# Editing an antibody Fv against a Colwelliaceae putative zinc-binding protein

The binder covers a surface near the C-terminus of the target, a putative zinc-binding protein from Colwelliaceae. That surface consists of a long helix, a neighbouring strand, and the short helix and loop that follow the strand. Heavy CDR-H1 and CDR-H2 lie against the long helix, CDR-H3 reaches across to the strand, and the light chain meets the short helix and loop.

Target (possibly a single domain): MKNNKPLVFSCSGCSHLATMANDIALTLDSDGIAEMSCISWLMAASDEKIKAKCLGRKVILIEGCGDSCSQDCLIKAGVNIDAHFNISDLGFIARSASDGSLQENSIAMAHVYAELSRLGLSTT

Starting design: VH: EVQLVESGGGLVQPGGSLRLSCAASGFSIGSYFMHWVRQAPGKGLEWVGWIFPFVGATNYADSVKGRFTISADTSKNTAYLQMNSLRAEDTAVYYCARLVSGLAITSGGAPRLDYWGQGTLVTVSS VL: DIQMTQSPSSLSASVGDRVTITCRASQDVRKLLAWYQQKPGKAPKLLIYSASTLQSGVPSRFSGSGSGTDFTLTISSLQPEDFATYYCQQSFLGSYTFGQGTKVEIK

Folding the sequences together gives this model.
């Protein structure tokens, strides 16, 4: 049927890792690689709306730390995750959201893009 | 099949410059970190740096910062190492290698260098 | 920079021996560690990543363990093709550092 862009969700925490995850998701949307959607919408929407939005689409989740609360939200909503990233797996340590680093962001973004390409979830 | 072929090694005088090439086949370098790793004769492996060509991001070991520059030409599927102000201690076999990120939890794993070229020898002496 | 120290620097062993090589990081690198094998005149070959995950095509006699600062590569029953130099490598925070290497020689 139609080829739809993947959906991307990011965590909503207050740490700089959460901010990095959100920035990467926004950049994926801006680059046309994925459509960004919100965990808060997911938790408020009806089952019919969730099914309609996710039908036939790959799902990307980008989290900032290992708590996996966003993963739990998607699982409870019956949404399978096709690519799940935890930015802290690169060794970054959670700090205040205002403490973000351009170099850290660049490294994390490059890793997400590389992995999405390898998994066939991005077009070039 | 994935292949990486380095070229451009040779003899150069101290203070000179040399450009190495890493021609890739079997994949597009645009979406992979491409690394340079060197090995002095009889010594161990030393990481030199990487490029992620899609966005042009780079990082370098402290020993080569300011002297070496990594670049890529995705239309030629080739990465480059520009070496300036060469010193005797830069004498080594230079390898290029491809990095698998592995960051996705669903694919499992940490970053690792899964394919390497054969290496090209750079000798810095008068 | 994170420093990686391998021990021993060399060892002699016989075919069939159990061989253990250790790698120590100067700081916590979690499980961001890979092991490579290199034979003379050849490029390195990936054996293990994520501290303990075996690369496709690598014999099951190779295993890895550890996290944080202390890591171990084990060859359960040494084969003639395993005489080589082994390197650990960390990938913490987008920098990459190799250990000095461990040469495994025939006794």

All structures and effects here come from prediction, and none is measured. Numbering is sequential along each chain and follows no antibody scheme. Each mutant is built on, and compared with, the best design so far.

## Light F92W/L93I

Light F92W/L93I appears in the model to leave binding about unchanged, and is not kept. Light W92 still rests on target G91 and adds target I93. Light I93 retains the backbone hydrogen bond to target L90, which needs no particular side chain.

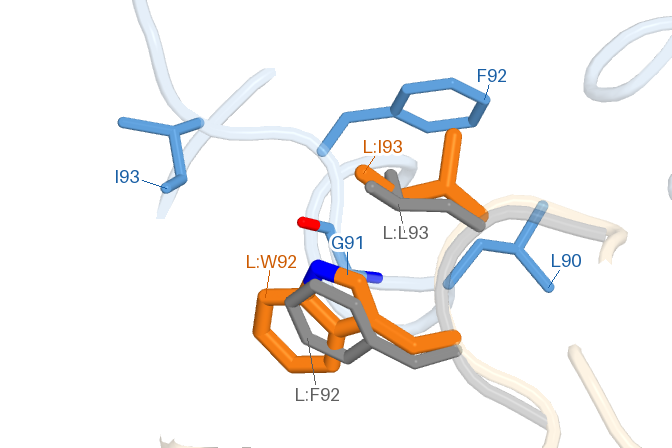
Light F92W/L93I beside target L90, G91, F92 and I93, with old side chains gray, new ones orange and target residues blue. Throughout, dashed lines are the polar contacts of just the one model drawn; only those that persist from model to model count as bonds in the text.

## Heavy V55F/I105V

Following heavy V55F/I105V, predicted binding is much stronger, and both edits are carried forward. Heavy V55 had no lasting contact, whereas F55 lies against target M109, A110 and Y113. Heavy V105 keeps the backbone pairing with target H84 but gives up N86. An aromatic ring covering more of the nonpolar helix face is the likelier source of the gain, though neither edit is tested alone.

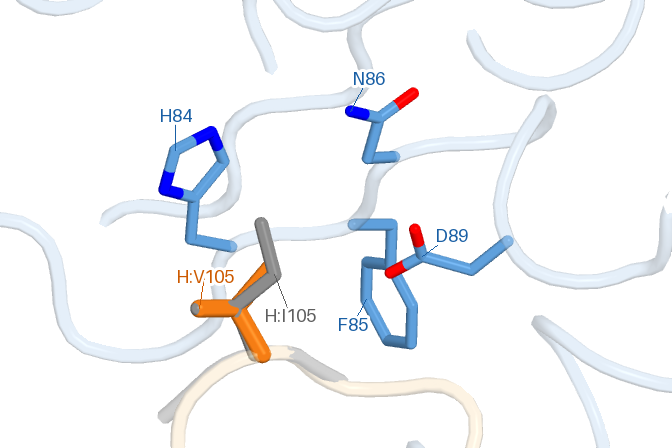
Heavy I105V near target H84, F85, N86 and D89.

## Heavy F52G, light L32V

With heavy F52G and light L32V, modelled binding drops sharply. The model cannot place this mutant reliably, so its contacts are unknown. Heavy F52 covered target A110, Y113 and A114, and light L32 touched target L90. Stripping a central ring from the helix is a plausible cause.

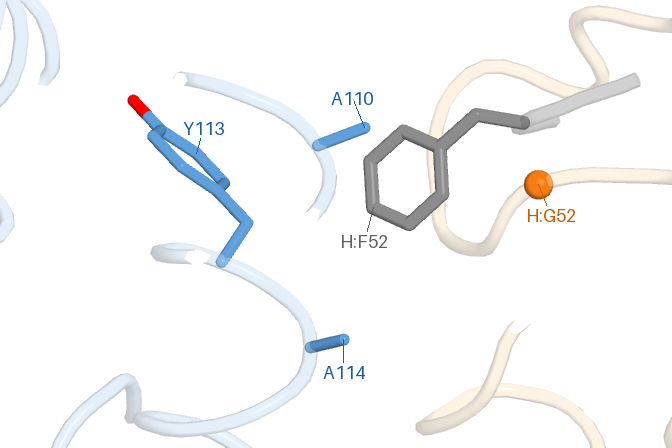
Heavy F52G with target A110, Y113 and A114.

## Heavy G102Y, light R30L

For heavy G102Y with light R30L, predicted association is strongly disfavored, again without a trustworthy pose. Heavy G102 made a backbone hydrogen bond to target E115, and light R30 bonded to the backbone of target S88. Tyrosine may not fit where glycine sat, and leucine cannot replace arginine's side-chain bond.

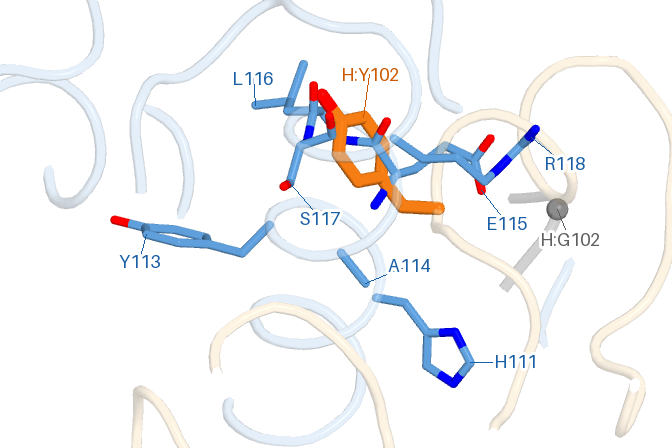
Heavy G102Y laid onto the earlier design's pose, near target H111, A114, E115 and R118.

## Heavy G102S, light Y96R

From what the model says, heavy G102S with light Y96R likely diminishes binding greatly. Heavy S102 keeps the bond to target E115 and meets F85, while light 96 trades a glancing contact with target H111 for one with D89. The binder shifts, and heavy F52, F54 and F55 all leave target Y113. A new salt bridge from light R30 to target D89 apparently cannot compensate.

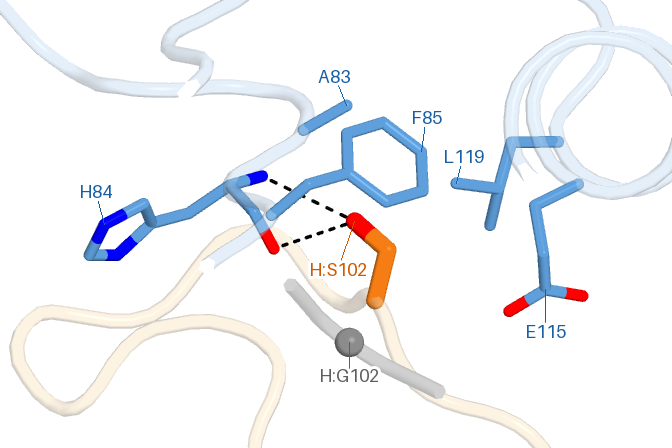
Heavy G102S near target H84, F85 and E115, with the old binder laid onto the new pose.

## Heavy G102V, light L93I

In a word, the prediction for heavy G102V with light L93I is worse, and by a wide margin. The binder moves: heavy V102 leaves target E115 for I107, A110 and H111, and light I93 loses its backbone bond to target L90. Light L93I was tolerated earlier, which points to G102V. Tyrosine, serine and valine all fare badly at heavy 102, suggesting that the loop needs glycine's size or flexibility.

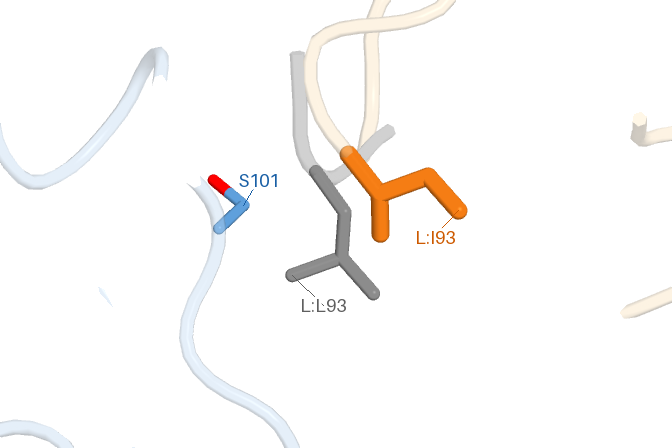
Light L93I near target S101, with the old binder laid onto the new pose.

## Heavy S31R, light F92Y

Heavy S31R with light F92Y appears to leave modelled binding much as it was, and is not kept. Heavy 31 exchanges a hydrogen bond to target T124 for one to S122 and leans on S117. Light Y92 adds a bond to the backbone of target G91, while heavy L103 loses its backbone bond to target E115. These changes may offset each other.

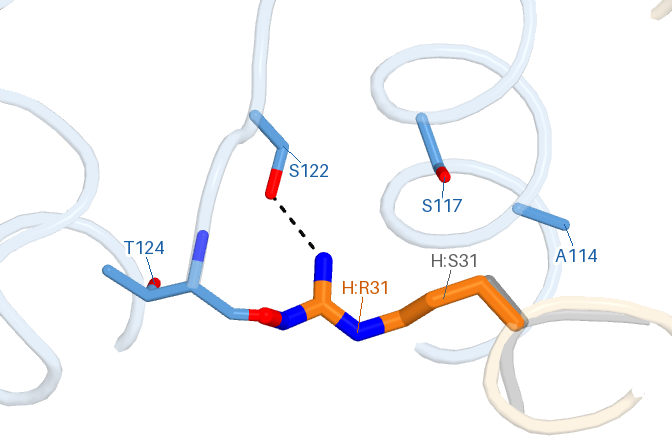
Heavy S31R with target A114, S117, S122 and T124.

## Heavy S31H/V105P

Following heavy S31H/V105P, the binder is predicted to bind more weakly. Heavy H31 gives up the bond to target T124 and rests on Y113 and S117. Proline has no amide hydrogen, which probably explains why heavy P105 no longer pairs with the backbone of target H84. Heavy G102 and L103 also lose their bonds to target E115.

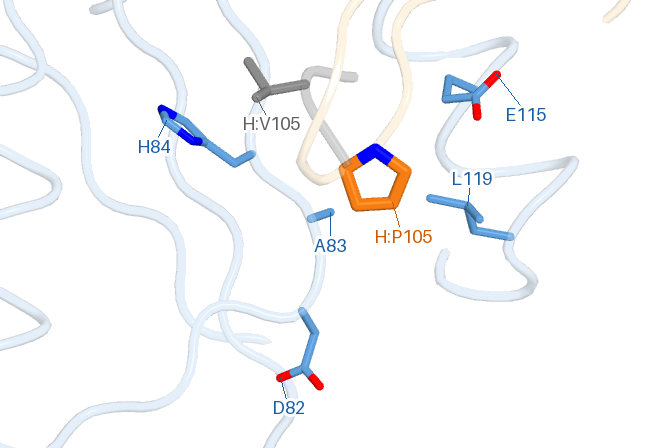
Heavy V105P near target D82, A83, H84 and E115, with the old binder laid onto the new pose.

## Heavy L99A, light L93Y

With heavy L99A and light L93Y, binding holds steady in the model, and neither edit is kept. Heavy L99 only grazed target H111, so alanine gives up little. Light Y93 reproduces leucine's backbone bond to target L90 and its contacts with G91 and F92.

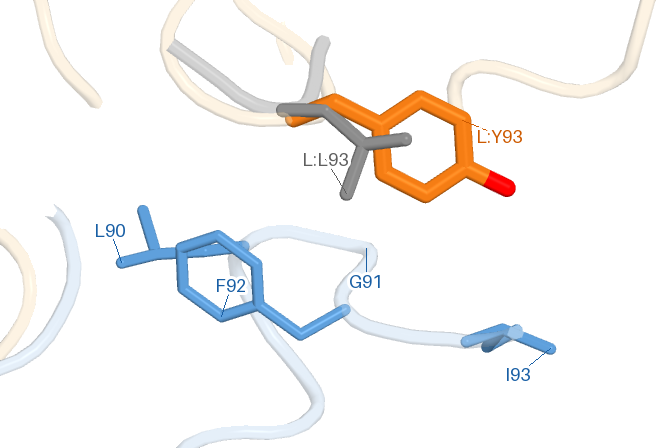
Light L93Y with target L90, G91, F92 and I93.

## Heavy S31K, light L32G

For heavy S31K with light L32G, predicted association is favored over the best design so far, and both edits are carried forward. Heavy 31, previously bonded to target T124, now lies along S117 and bonds to S122 and the T124 backbone. Lysine's reach and charge may suit this chain end. Light G32 lets go of target L90, but light F92 takes up that contact and light R30 forms a salt bridge with target D89. Either edit could account for the gain.

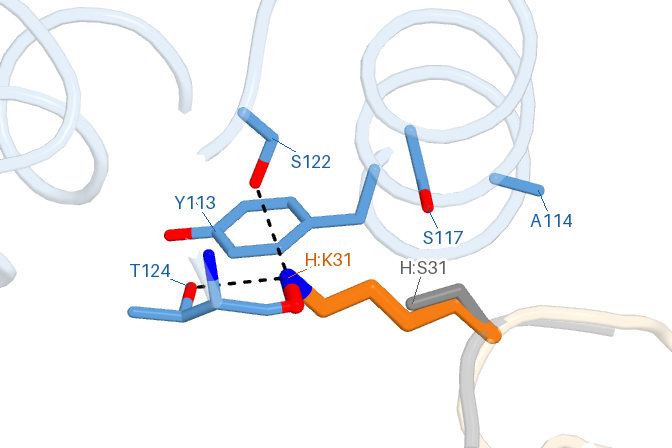
Heavy S31K with target Y113, A114, S117, S122 and T124.

## Heavy K31D/T106R

According to the model, heavy K31D/T106R likely weakens binding severely. The short, acidic heavy D31 bonds to target S117 but loses S122 and T124. Heavy T106 bonded to the backbone of target D82 and H84, whereas R106 only brushes I81. Polar anchors are lost at two separate sites, and both losses may matter.

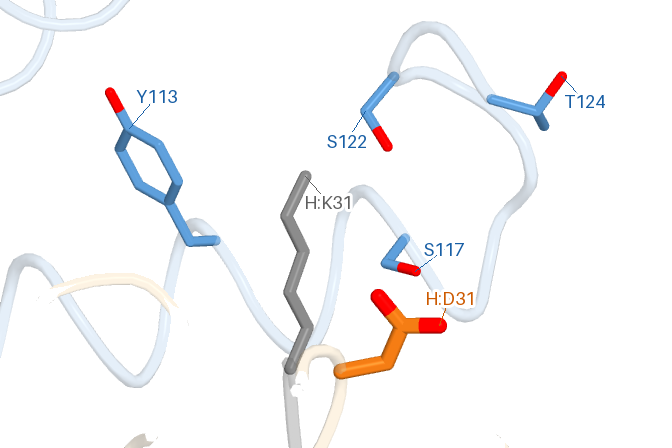
Heavy K31D with target Y113, S117, S122 and T124.

## Heavy F33H/V105D

The predicted verdict on heavy F33H/V105D is far worse, with no dependable pose to inspect. Heavy F33 covered target A110 and H111, and heavy V105 lay against target H84. Both replacements are more polar and may be costly to bury.

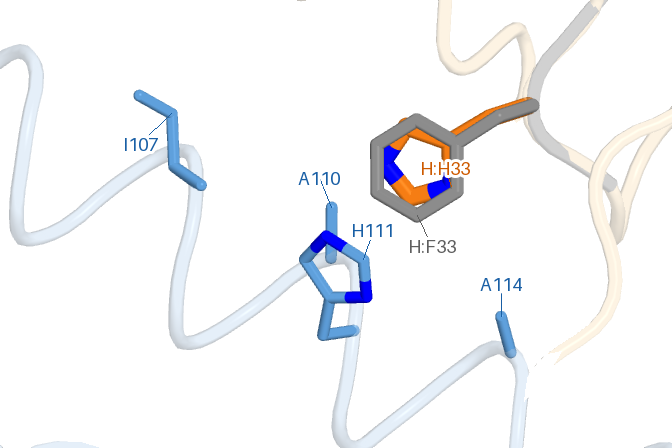
Heavy F33H laid onto the earlier design's pose, near target I107, A110, H111 and A114.

## Heavy S101D/T106R

Heavy S101D/T106R appears to impair modelled binding greatly. Heavy S101 bonded to both the side chain and backbone of target H111. Aspartate keeps the side-chain bond but brings a negative charge close to target E115, where repulsion is likely. Heavy R106 again loses threonine's bonds to the target strand.

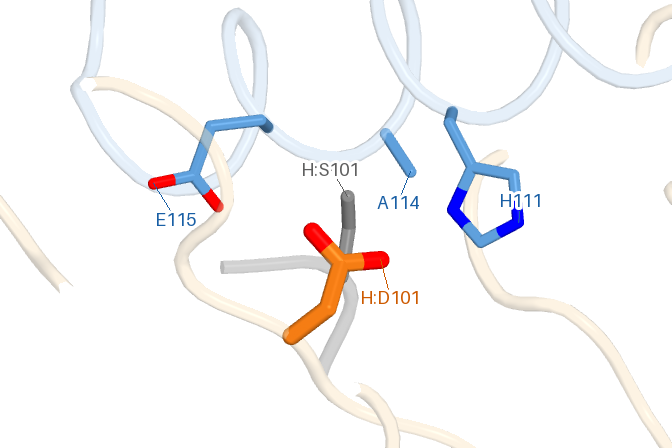
Heavy S101D with target H111, A114 and E115.

## Heavy S101D/P111R

Following heavy S101D/P111R, predicted binding is much weaker. Heavy D101 again sits near target E115 and lacks serine's bond to the H111 backbone. Heavy 111 leaves target H111 to bond with the backbone of D89. The recurring charge conflict implicates aspartate, although it is never tested alone.

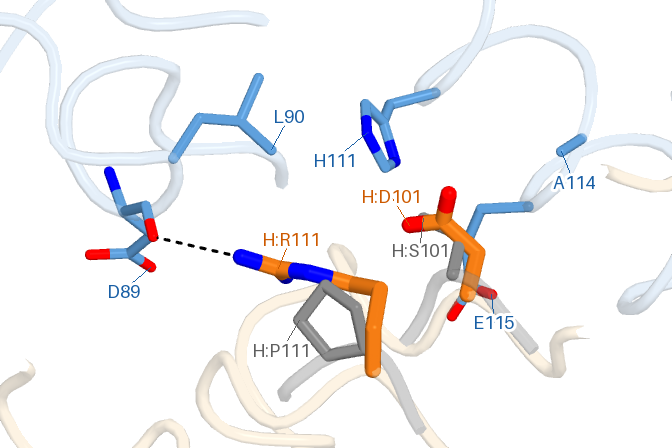
Heavy S101D/P111R with target D89, L90, H111, A114 and E115.

## Heavy K31D/A104P

With heavy K31D/A104P, binding falls steeply in the model. Heavy P104 retains alanine's contacts with target F85 and E115, while heavy D31 again loses target S122 and T124. Heavy V100 also parts from target R118. The contacts point toward K31D, but proline could strain the loop as well.

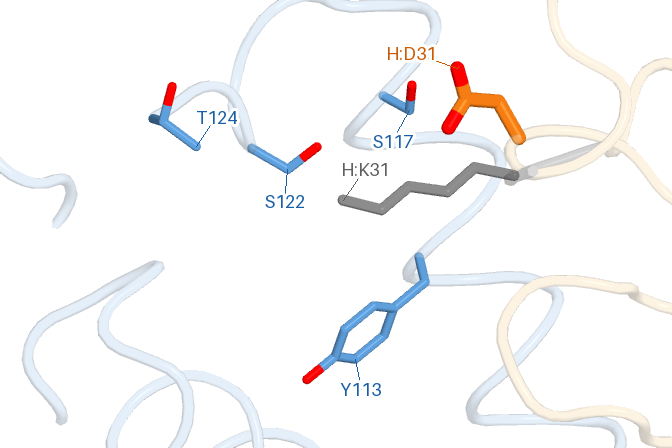
Heavy K31D beside target Y113, S117, S122 and T124.

## Heavy A110K, light G32L

For heavy A110K with light G32L, predicted association is disfavored relative to the best design so far. Heavy 110, previously out of steady contact, forms a salt bridge with target D89. Light L32 returns to target L90 as light F92 leaves it. These contacts do not readily explain the decline.

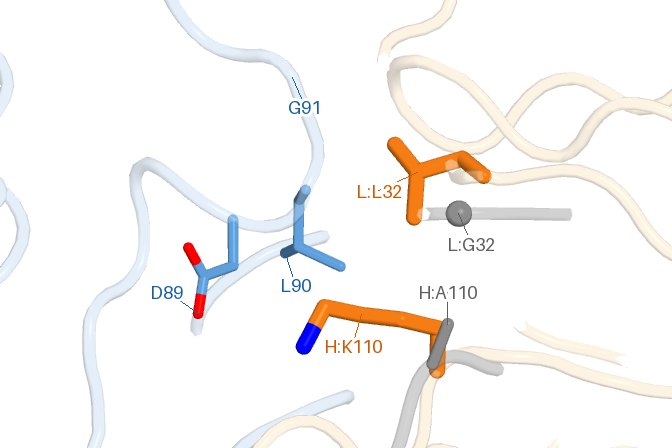
Heavy A110K and light G32L with target D89, L90 and G91.

## Heavy S107G, light F92V

From what the model says, heavy S107G with light F92V likely has little effect on binding, and is not kept. Heavy G107 loses serine's bond to target E115, but the heavy A104 backbone gains one, perhaps compensating. Light V92 holds on to target L90 while losing G91.

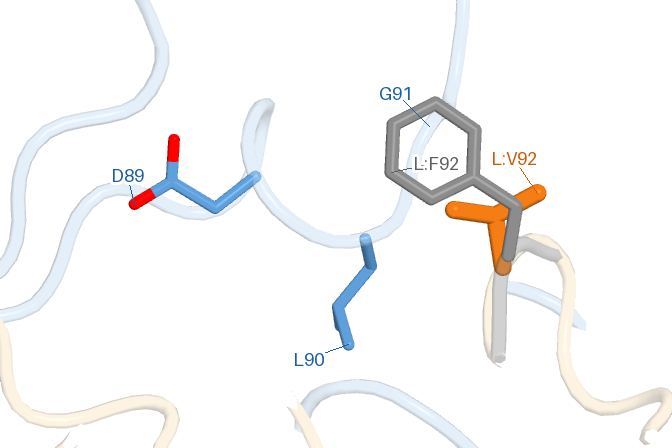
Light F92V with target D89, L90 and G91.

## The final design

The best design overall carries heavy S31K/V55F/I105V and light L32G. Its predicted binding is far better than that of the starting design, and its interface is modelled with confidence.

Final design: VH: EVQLVESGGGLVQPGGSLRLSCAASGFSIGKYFMHWVRQAPGKGLEWVGWIFPFFGATNYADSVKGRFTISADTSKNTAYLQMNSLRAEDTAVYYCARLVSGLAVTSGGAPRLDYWGQGTLVTVSS VL: DIQMTQSPSSLSASVGDRVTITCRASQDVRKGLAWYQQKPGKAPKLLIYSASTLQSGVPSRFSGSGSGTDFTLTISSLQPEDFATYYCQQSFLGSYTFGQGTKVEIK

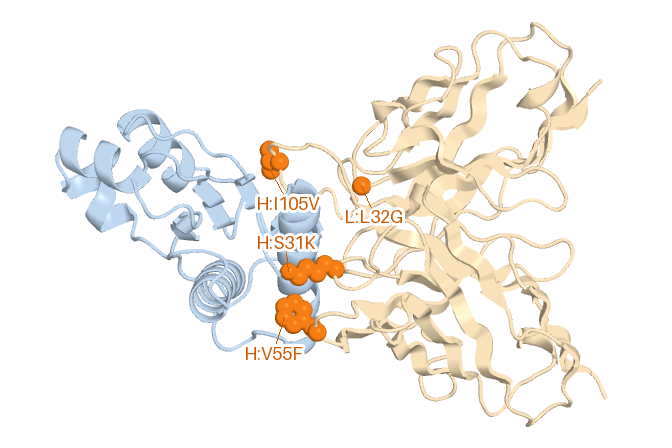
The final complex, with the target pale blue, the binder pale orange and side chains that differ from the start as orange spheres.

## What this target wants from a binder

Every mutant pairs two edits, so preferences at single positions are inferred. The predictions favor aromatic cover of the long helix, with heavy F33, W50, F52, F54 and F55 spread over target I107, M109, A110, H111, Y113 and A114. Toward target S122 and T124, they favor a long, basic side chain at heavy 31, with lysine in the best design.

In CDR-H3, they favor small, uncharged residues near target H111 and E115, namely heavy S101 and G102. Nonpolar heavy L103 and A104 sit on target F85. Along the target strand, heavy 105 needs a backbone free to pair with H84, and heavy 106 suits a short hydroxyl side chain.

The light chain is more forgiving. Light 92 and 93 accept several aliphatic or aromatic residues beside target L90 and G91. Light R30 pairs with target D89, and glycine at light 32 belongs to the best combination.

The predictions argue against aspartate at heavy 31, 101 or 105, any side chain at heavy 102, proline at heavy 105, arginine at heavy 106, and replacing the phenylalanines at heavy 33 or 52 with small or polar residues. An added salt bridge to target D89 does not by itself ensure better predicted binding.